Side-chain changes in a nanobody designed against RaiA

The target is the ribosome-associated translation inhibitor RaiA from the Patescibacteria group, and the sequence used may cover just one domain of it. The binder is a nanobody (VHH) of 124 residues. All structures and binding effects described here come from computation, not experiment.

Target sequence: MRNLKIQGINMEVTPAIDQHFREKLNVLDKYIDQSDESVECNARVSKETGRAGDMFKAEVSLHTAGKNFGAVAENADMYVAIDDVKEAVERKIISYKDKKRSIFKRGASKAKDLLRGFKKF

Starting design: QVQLVESGGGLVQPGGSLRLSCAASGFAAYLDAMAWFRQAPGKEREGVSWLNTDDGSTTYVDSVKDRFTISRHNANNTVYLQMNMLKPEDTAIYYCAARLEYYSSGKRIVADYWGQGTQVTVSS

Residues are numbered sequentially along each chain, not by an antibody scheme. The site spans strands and helices of the target. In the starting design, CDR1 and CDR2 lie against the strands, and CDR3 pairs its backbone with target V72 and E74 while reaching the helix that bears A88 and R91. Framework residues meet the target's C-terminal stretch around F118. Each variant is made from the best design so far and compared with it.

1. Y30D puts a short, acidic side chain in CDR1, where the tyrosine rests against target G70. Predicted affinity falls sharply, and the starting design is retained. The variant cannot be placed on the target with confidence. Glycine leaves a strand's surface open for a ring to cover, and aspartate probably makes a poor substitute.

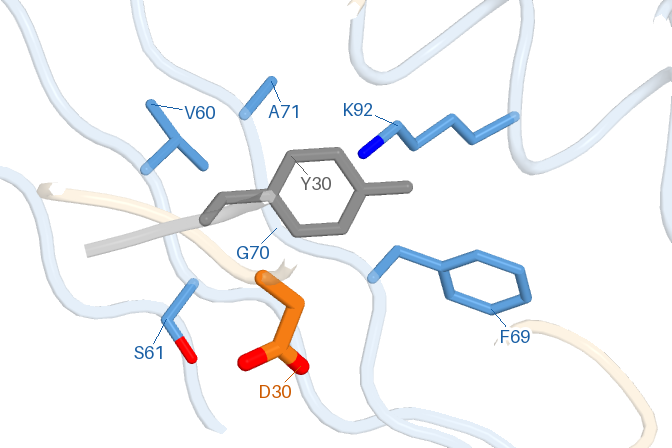
The Y30D change near target S61, F69 and G70, with the old side chain gray, the new one orange and target residues blue, as in all the close-ups. The close-ups each come from a single predicted structure, whose polar contacts are dashed; the text goes by what most predictions agree on, which may be fewer bonds.

2. A98K lengthens a residue at the base of CDR3 that only grazes target F118. The change is predicted to impair binding and is dropped. No reliable complex emerges, so the cause is uncertain, though a long, charged side chain may be hard to accommodate beside this hydrophobic patch.

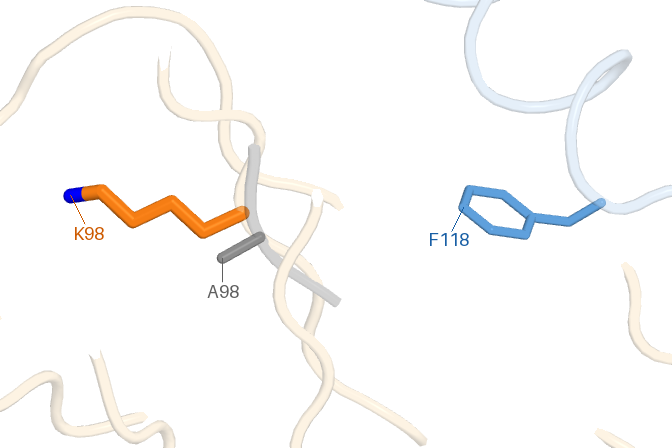
The A98K change beside target F118.

3. S105G removes the side chain of a CDR3 residue whose backbone hydrogen bonds with that of target E74. The prediction is about level, and serine stays. Glycine preserves the pairing, while binder Y30 picks up target F69 and binder R45 picks up target F121. The main chain seems to be what counts at this position.

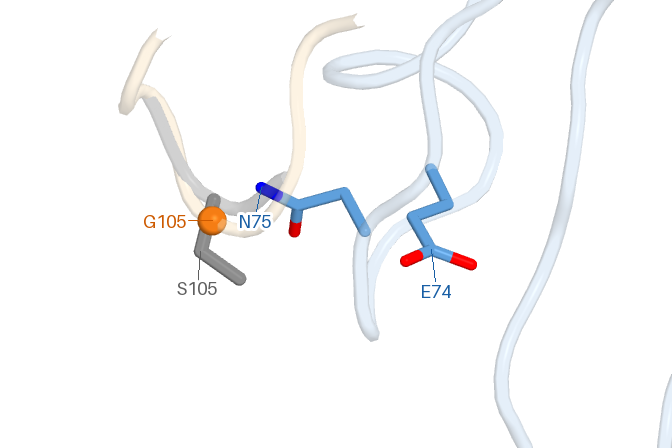
The S105G change beside target E74 and N75.

4. T53S trims a methyl group from a CDR2 residue at the fringe of target N68. The variant comes out ahead in the prediction and becomes the best design so far. The binder shifts, and the backbone of S53 hydrogen bonds to N68. Binder Y30, F37 and D54 gain contact with target F69, L114 and Y96, respectively. The benefit probably comes from this resettling more than from the serine hydroxyl.

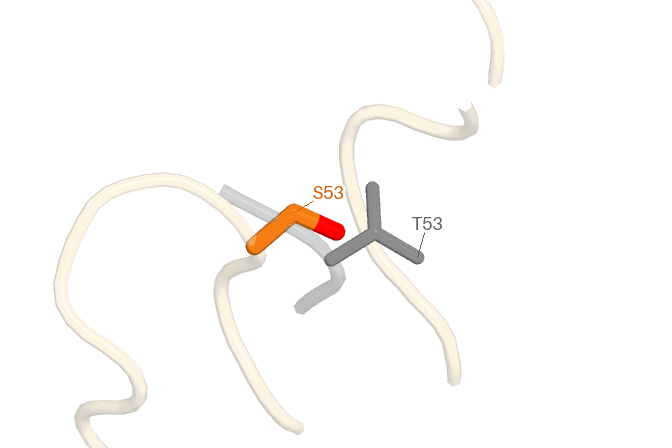
The T53S change, with no target residue near enough to be drawn.

5. S104V alters a CDR3 serine that lies against target E74 and hydrogen bonds to it. Predicted affinity is essentially unchanged, and the change is not adopted. Valine still touches E74 but cannot form the hydrogen bond, and binder F37 loses target L114. The serine's bond appears dispensable.

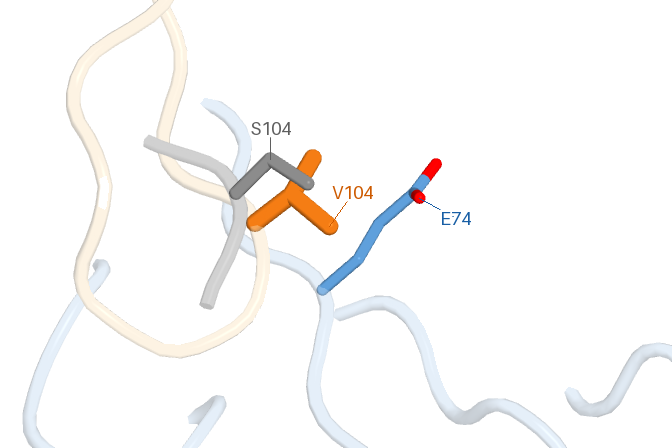
The S104V change beside target E74.

6. Y30H and Y103F are made together. Binder Y30 covers target F69 and G70, with its backbone bonded to E59. Y103, in CDR3, pairs with the backbone of target V72 and E74, contacts A73, A88 and R91, and hydrogen bonds to R91. The variant is far inferior by the score and is discarded. H30 hydrogen bonds to target E59 and the V60 backbone and touches several strand residues, while F103 keeps the pairing but loses R91. Binder D54 also parts from target N68 and Y96. The new contacts evidently do not compensate, but the two changes cannot be judged separately here.

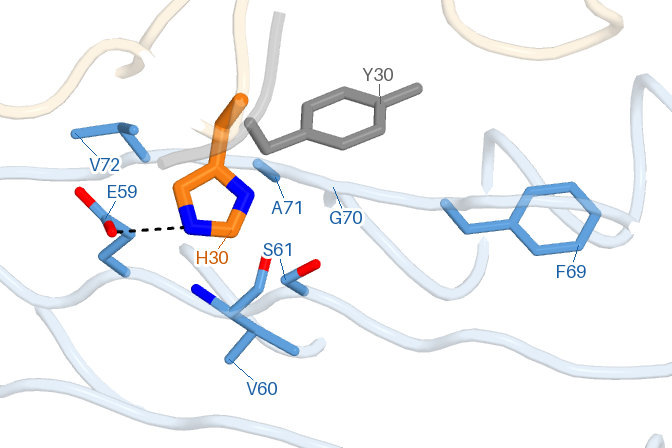
The Y30H change among target E59, V60, S61, G70 and V72.

7. L100Y enlarges a CDR3 leucine that sits against target V72. The variant is predicted to bind much more weakly, so leucine remains. Its position on the target is too uncertain for contacts to be read. A rigid ring may crowd the place where CDR3 meets the strand.

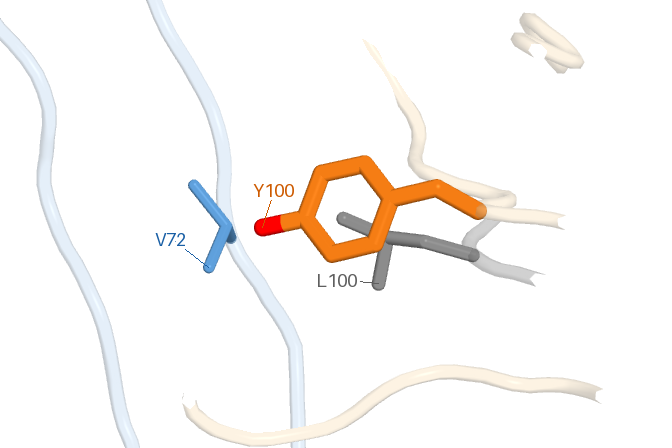
The L100Y change beside target V72.

8. A28T and G106S each add a hydroxyl-bearing side chain. Binder A28, in CDR1, only brushes target E59, and G106, in CDR3, has marginal contact with target N75 and D84. Predicted affinity rises, and both changes are carried forward with T53S. In a shifted complex, T28 touches target R44, bonds to E59 through its side chain, and bonds to E59 and S61 through its backbone. S106 hydrogen bonds to target D84 through both side chain and backbone. Small hydroxyl donors suit carboxylates, which plausibly explains the gain, although neither change can be credited alone.

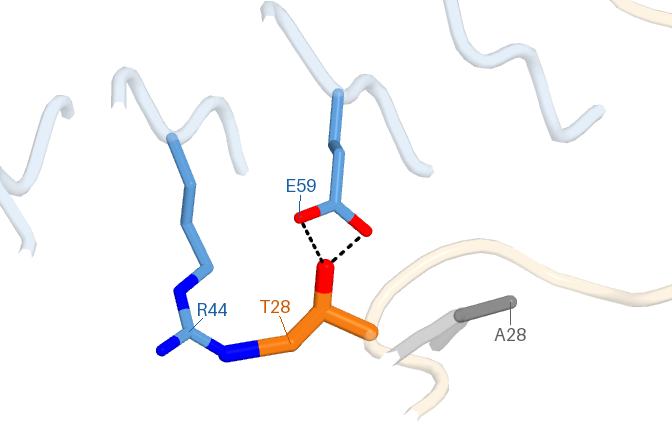
The A28T change beside target R44 and E59.

9. D55G strips the side chain from a CDR2 aspartate lying against target K67 and Y96. The variant comes out behind in the prediction and is set aside. Glycine scarcely reaches K67 and loses Y96, and binder T28 and Y30 give up some strand contacts. Aspartate probably helps by filling this space and placing negative charge near the lysine.

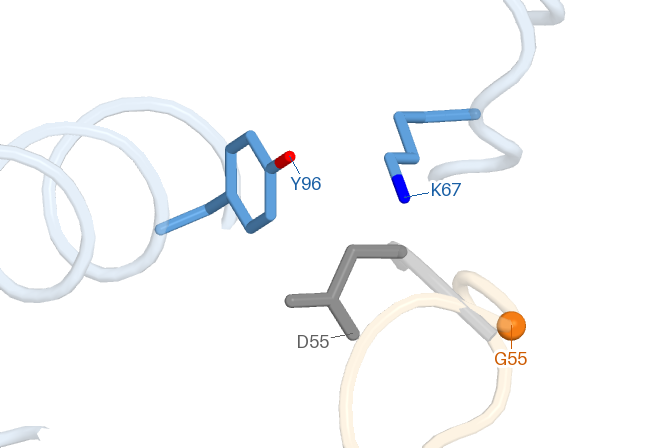
The D55G change beside target K67 and Y96.

10. S104Y places an aromatic ring at the CDR3 position where serine touches and hydrogen bonds to target E74. The change is predicted to improve binding and joins the best design so far. Tyrosine keeps contact with E74 and extends to target M55. CDR1 also rearranges: binder F27 gains target E74 and a backbone bond to K57, and T28 trades R44 for V72, while backbone bonds from T28 to target E59 and from Y30 to target S61 disappear. Since valine was neutral here, the likely advantage is a side chain long enough to reach the methionine.

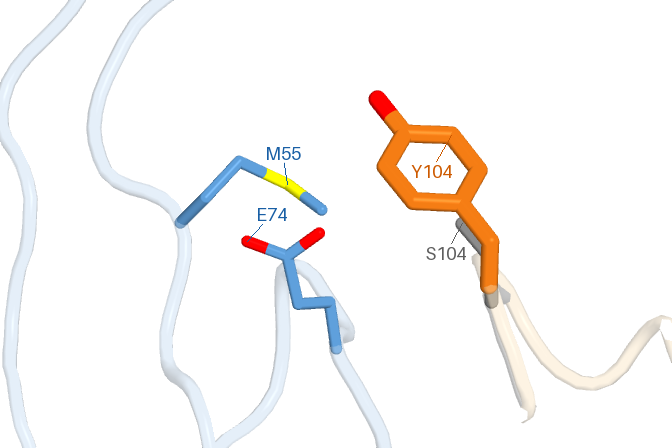
The S104Y change beside target M55 and E74.

11. Y30N substitutes a small amide for the CDR1 ring covering target F69 and G70. Predicted affinity falls, and tyrosine is kept. Asparagine touches G70 alone. Binder D54 also loses target F69, and binder F27 loses E74 and its bond to K57. Even without a charge, a smaller polar residue seems unable to hold this region together.

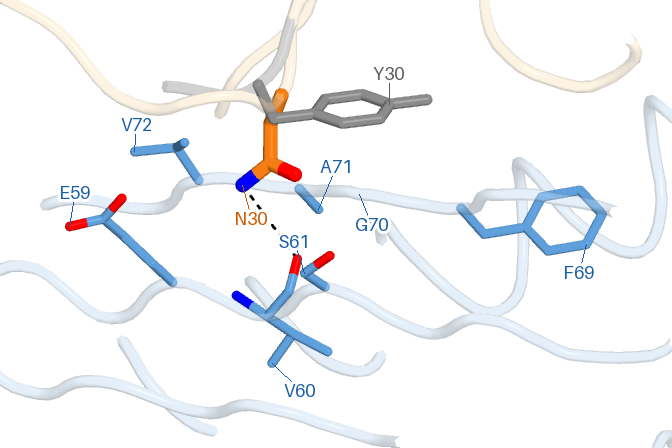
The Y30N change near target F69, G70 and A71.

12. F27S replaces a CDR1 phenylalanine that lies across target K57, V72 and E74, with its backbone bonded to K57. The variant is inferior by the score and goes no further. Serine retains the backbone bond and adds a side-chain bond to K57, but the ring's packing is gone. Covering this strand surface appears to be worth more than the extra polar contact.

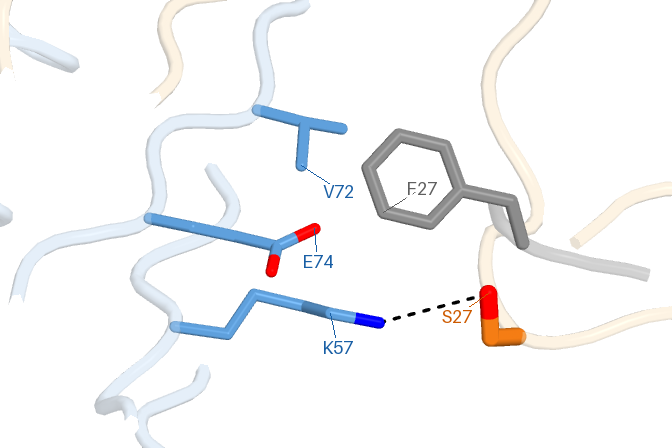
The F27S change beside target K57, V72 and E74.

13. D112S removes a negative charge late in CDR3, where aspartate rests on target F118. The variant is predicted to bind more weakly, and aspartate stays. Serine keeps F118, touches target K119 and bonds to its backbone. Meanwhile CDR1 gains contacts with target R44 and E59 at the expense of some with K57, V72 and E74. The local contacts do not explain the decline, though the CDR1 rearrangement may contribute.

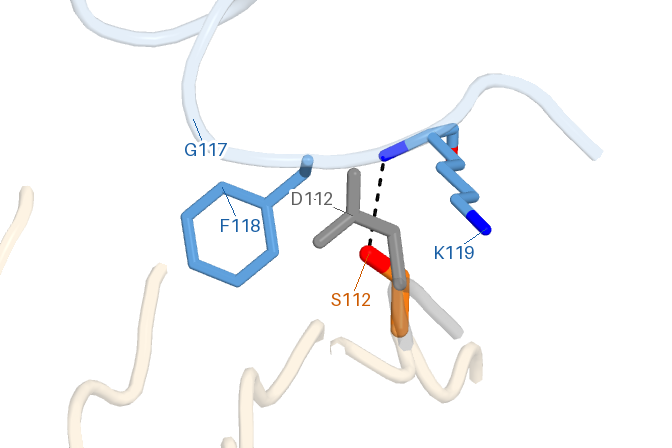
The D112S change beside target G117, F118 and K119.

14. R108P replaces a CDR3 arginine that lies against target R91, bringing two positive charges close together. The variant comes out far behind in the prediction and is rejected. No dependable binding arrangement is found. Proline removes the like charge, but it also restricts the backbone and lacks an amide hydrogen, so it may distort the loop. The result does not show that arginine itself is required.

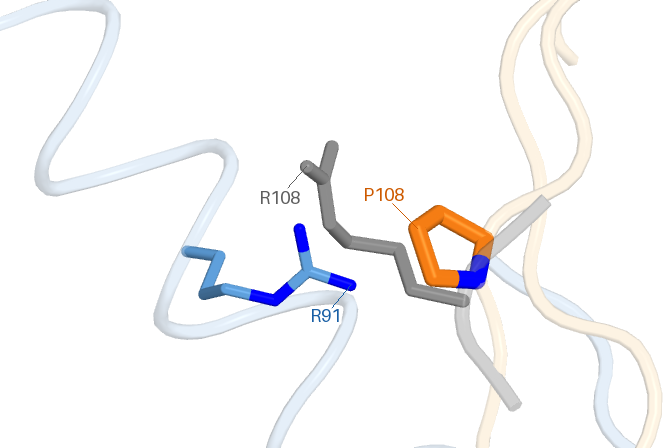
The R108P change beside target R91.

15. S106F puts a large hydrophobic group in CDR3, where serine now hydrogen bonds to target N75 and D84. The change is predicted to impair binding severely and is not kept. The backbone bond to D84 survives, but the side-chain bonds vanish and the ring lies against target D83, D84 and E87. Binder F27 also loses contacts on the strands. This acidic patch probably suits a small polar group much better than a nonpolar ring.

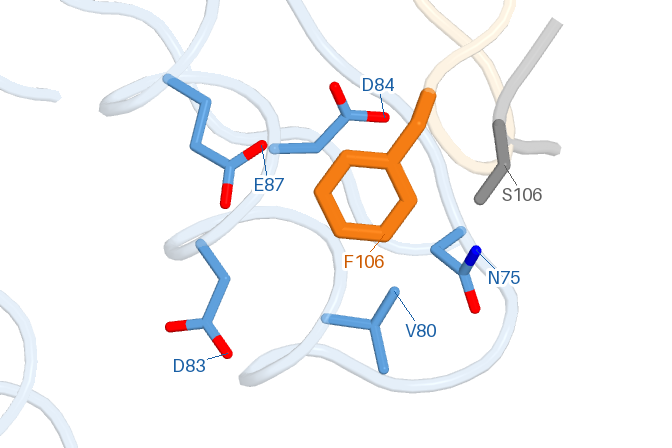
The S106F change near target N75, D83, D84 and E87.

16. Y30H is now made alone, replacing the tyrosine over target F69 and G70. Predicted affinity falls steeply, leaving the best design so far unchanged. Histidine makes only glancing contact with target N68 and G70. Binder F27 loses target E74, and binder E101 loses its salt bridge to target R91. The smaller, more polar ring seems to cover this surface poorly. It may also account for the outcome of variant 6, although that was built on an earlier design.

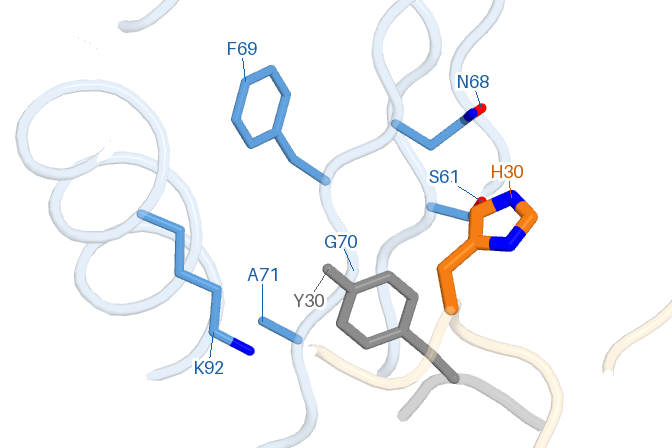
The Y30H change near target N68, F69 and G70.

17. Y30F and R99K are both conservative changes. Binder Y30 lies on target F69 and G70, while R99, in CDR3, contacts target G117 and F118 and bonds to the G117 backbone. The pair comes out behind in the prediction, and neither is adopted. F30 leaves the tyrosine's partners for target S61 and N68. K99 keeps the bond and F118 but no longer packs against G117, and binder F27 and T28 lose strand contacts. The tyrosine hydroxyl may help position the ring, but either change could be responsible.

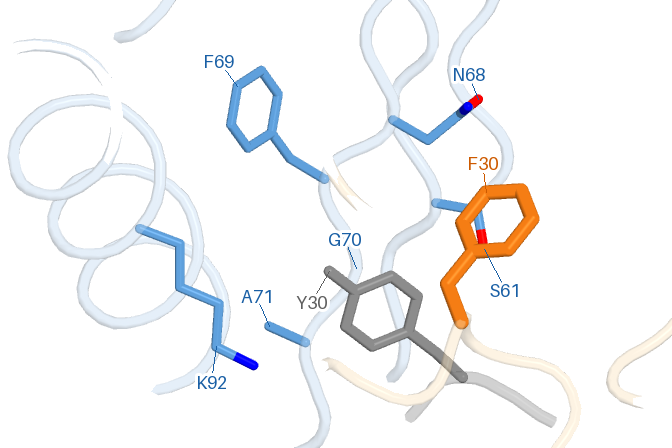
The Y30F change near target S61, N68, F69 and G70.

The best design overall is variant 10, carrying A28T, T53S, S104Y and G106S. It is far superior to the starting design by the score, and its interface is predicted with confidence.

Final design: QVQLVESGGGLVQPGGSLRLSCAASGFTAYLDAMAWFRQAPGKEREGVSWLNSDDGSTTYVDSVKDRFTISRHNANNTVYLQMNMLKPEDTAIYYCAARLEYYYSSKRIVADYWGQGTQVTVSS

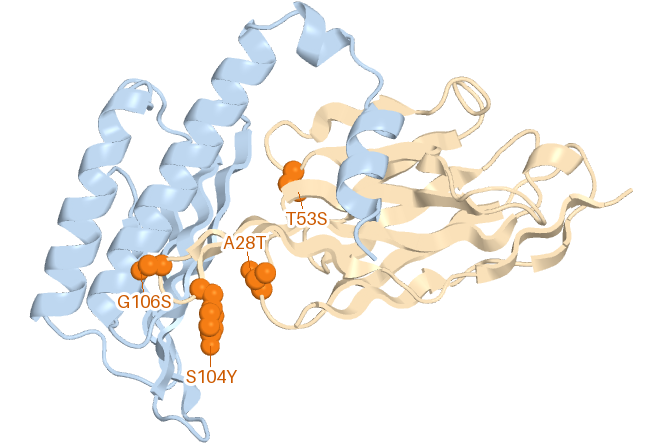
The whole final complex, with the target pale blue, the binder pale orange and side chains that differ from the start shown as orange spheres.

On the target's strands, the predictions favor aromatic cover: binder F27 over K57, V72 and E74, Y30 over F69 and G70, and Y104 reaching M55. Every variant that replaces Y30 fares worse. Binder Y103 and S105 pair with the strand at V72 and E74 through their backbones, and position 105 needs no side chain to do so.

At the polar edges, the predictions favor small side chains: binder D55 beside target K67 and Y96, S53 near N68, and T28 and S106, adopted as a pair, facing E59 and D84. The final model also has salt bridges from binder D32 to target K92 and from E101 to R91. Binder F37, W50, A97, R99, D112 and W114 enclose the hydrophobic stretch from target L114 to F121. Of these, only D112 is changed alone, and aspartate is preferred to serine.

The predictions argue against trading the CDR1 rings for smaller polar residues, and against lysine at binder position 98, tyrosine at 100, phenylalanine at 106 and proline at 108. Added hydrogen bonds are not enough by themselves, since several variants gain them and still fall behind, often while losing contacts along the target's strands.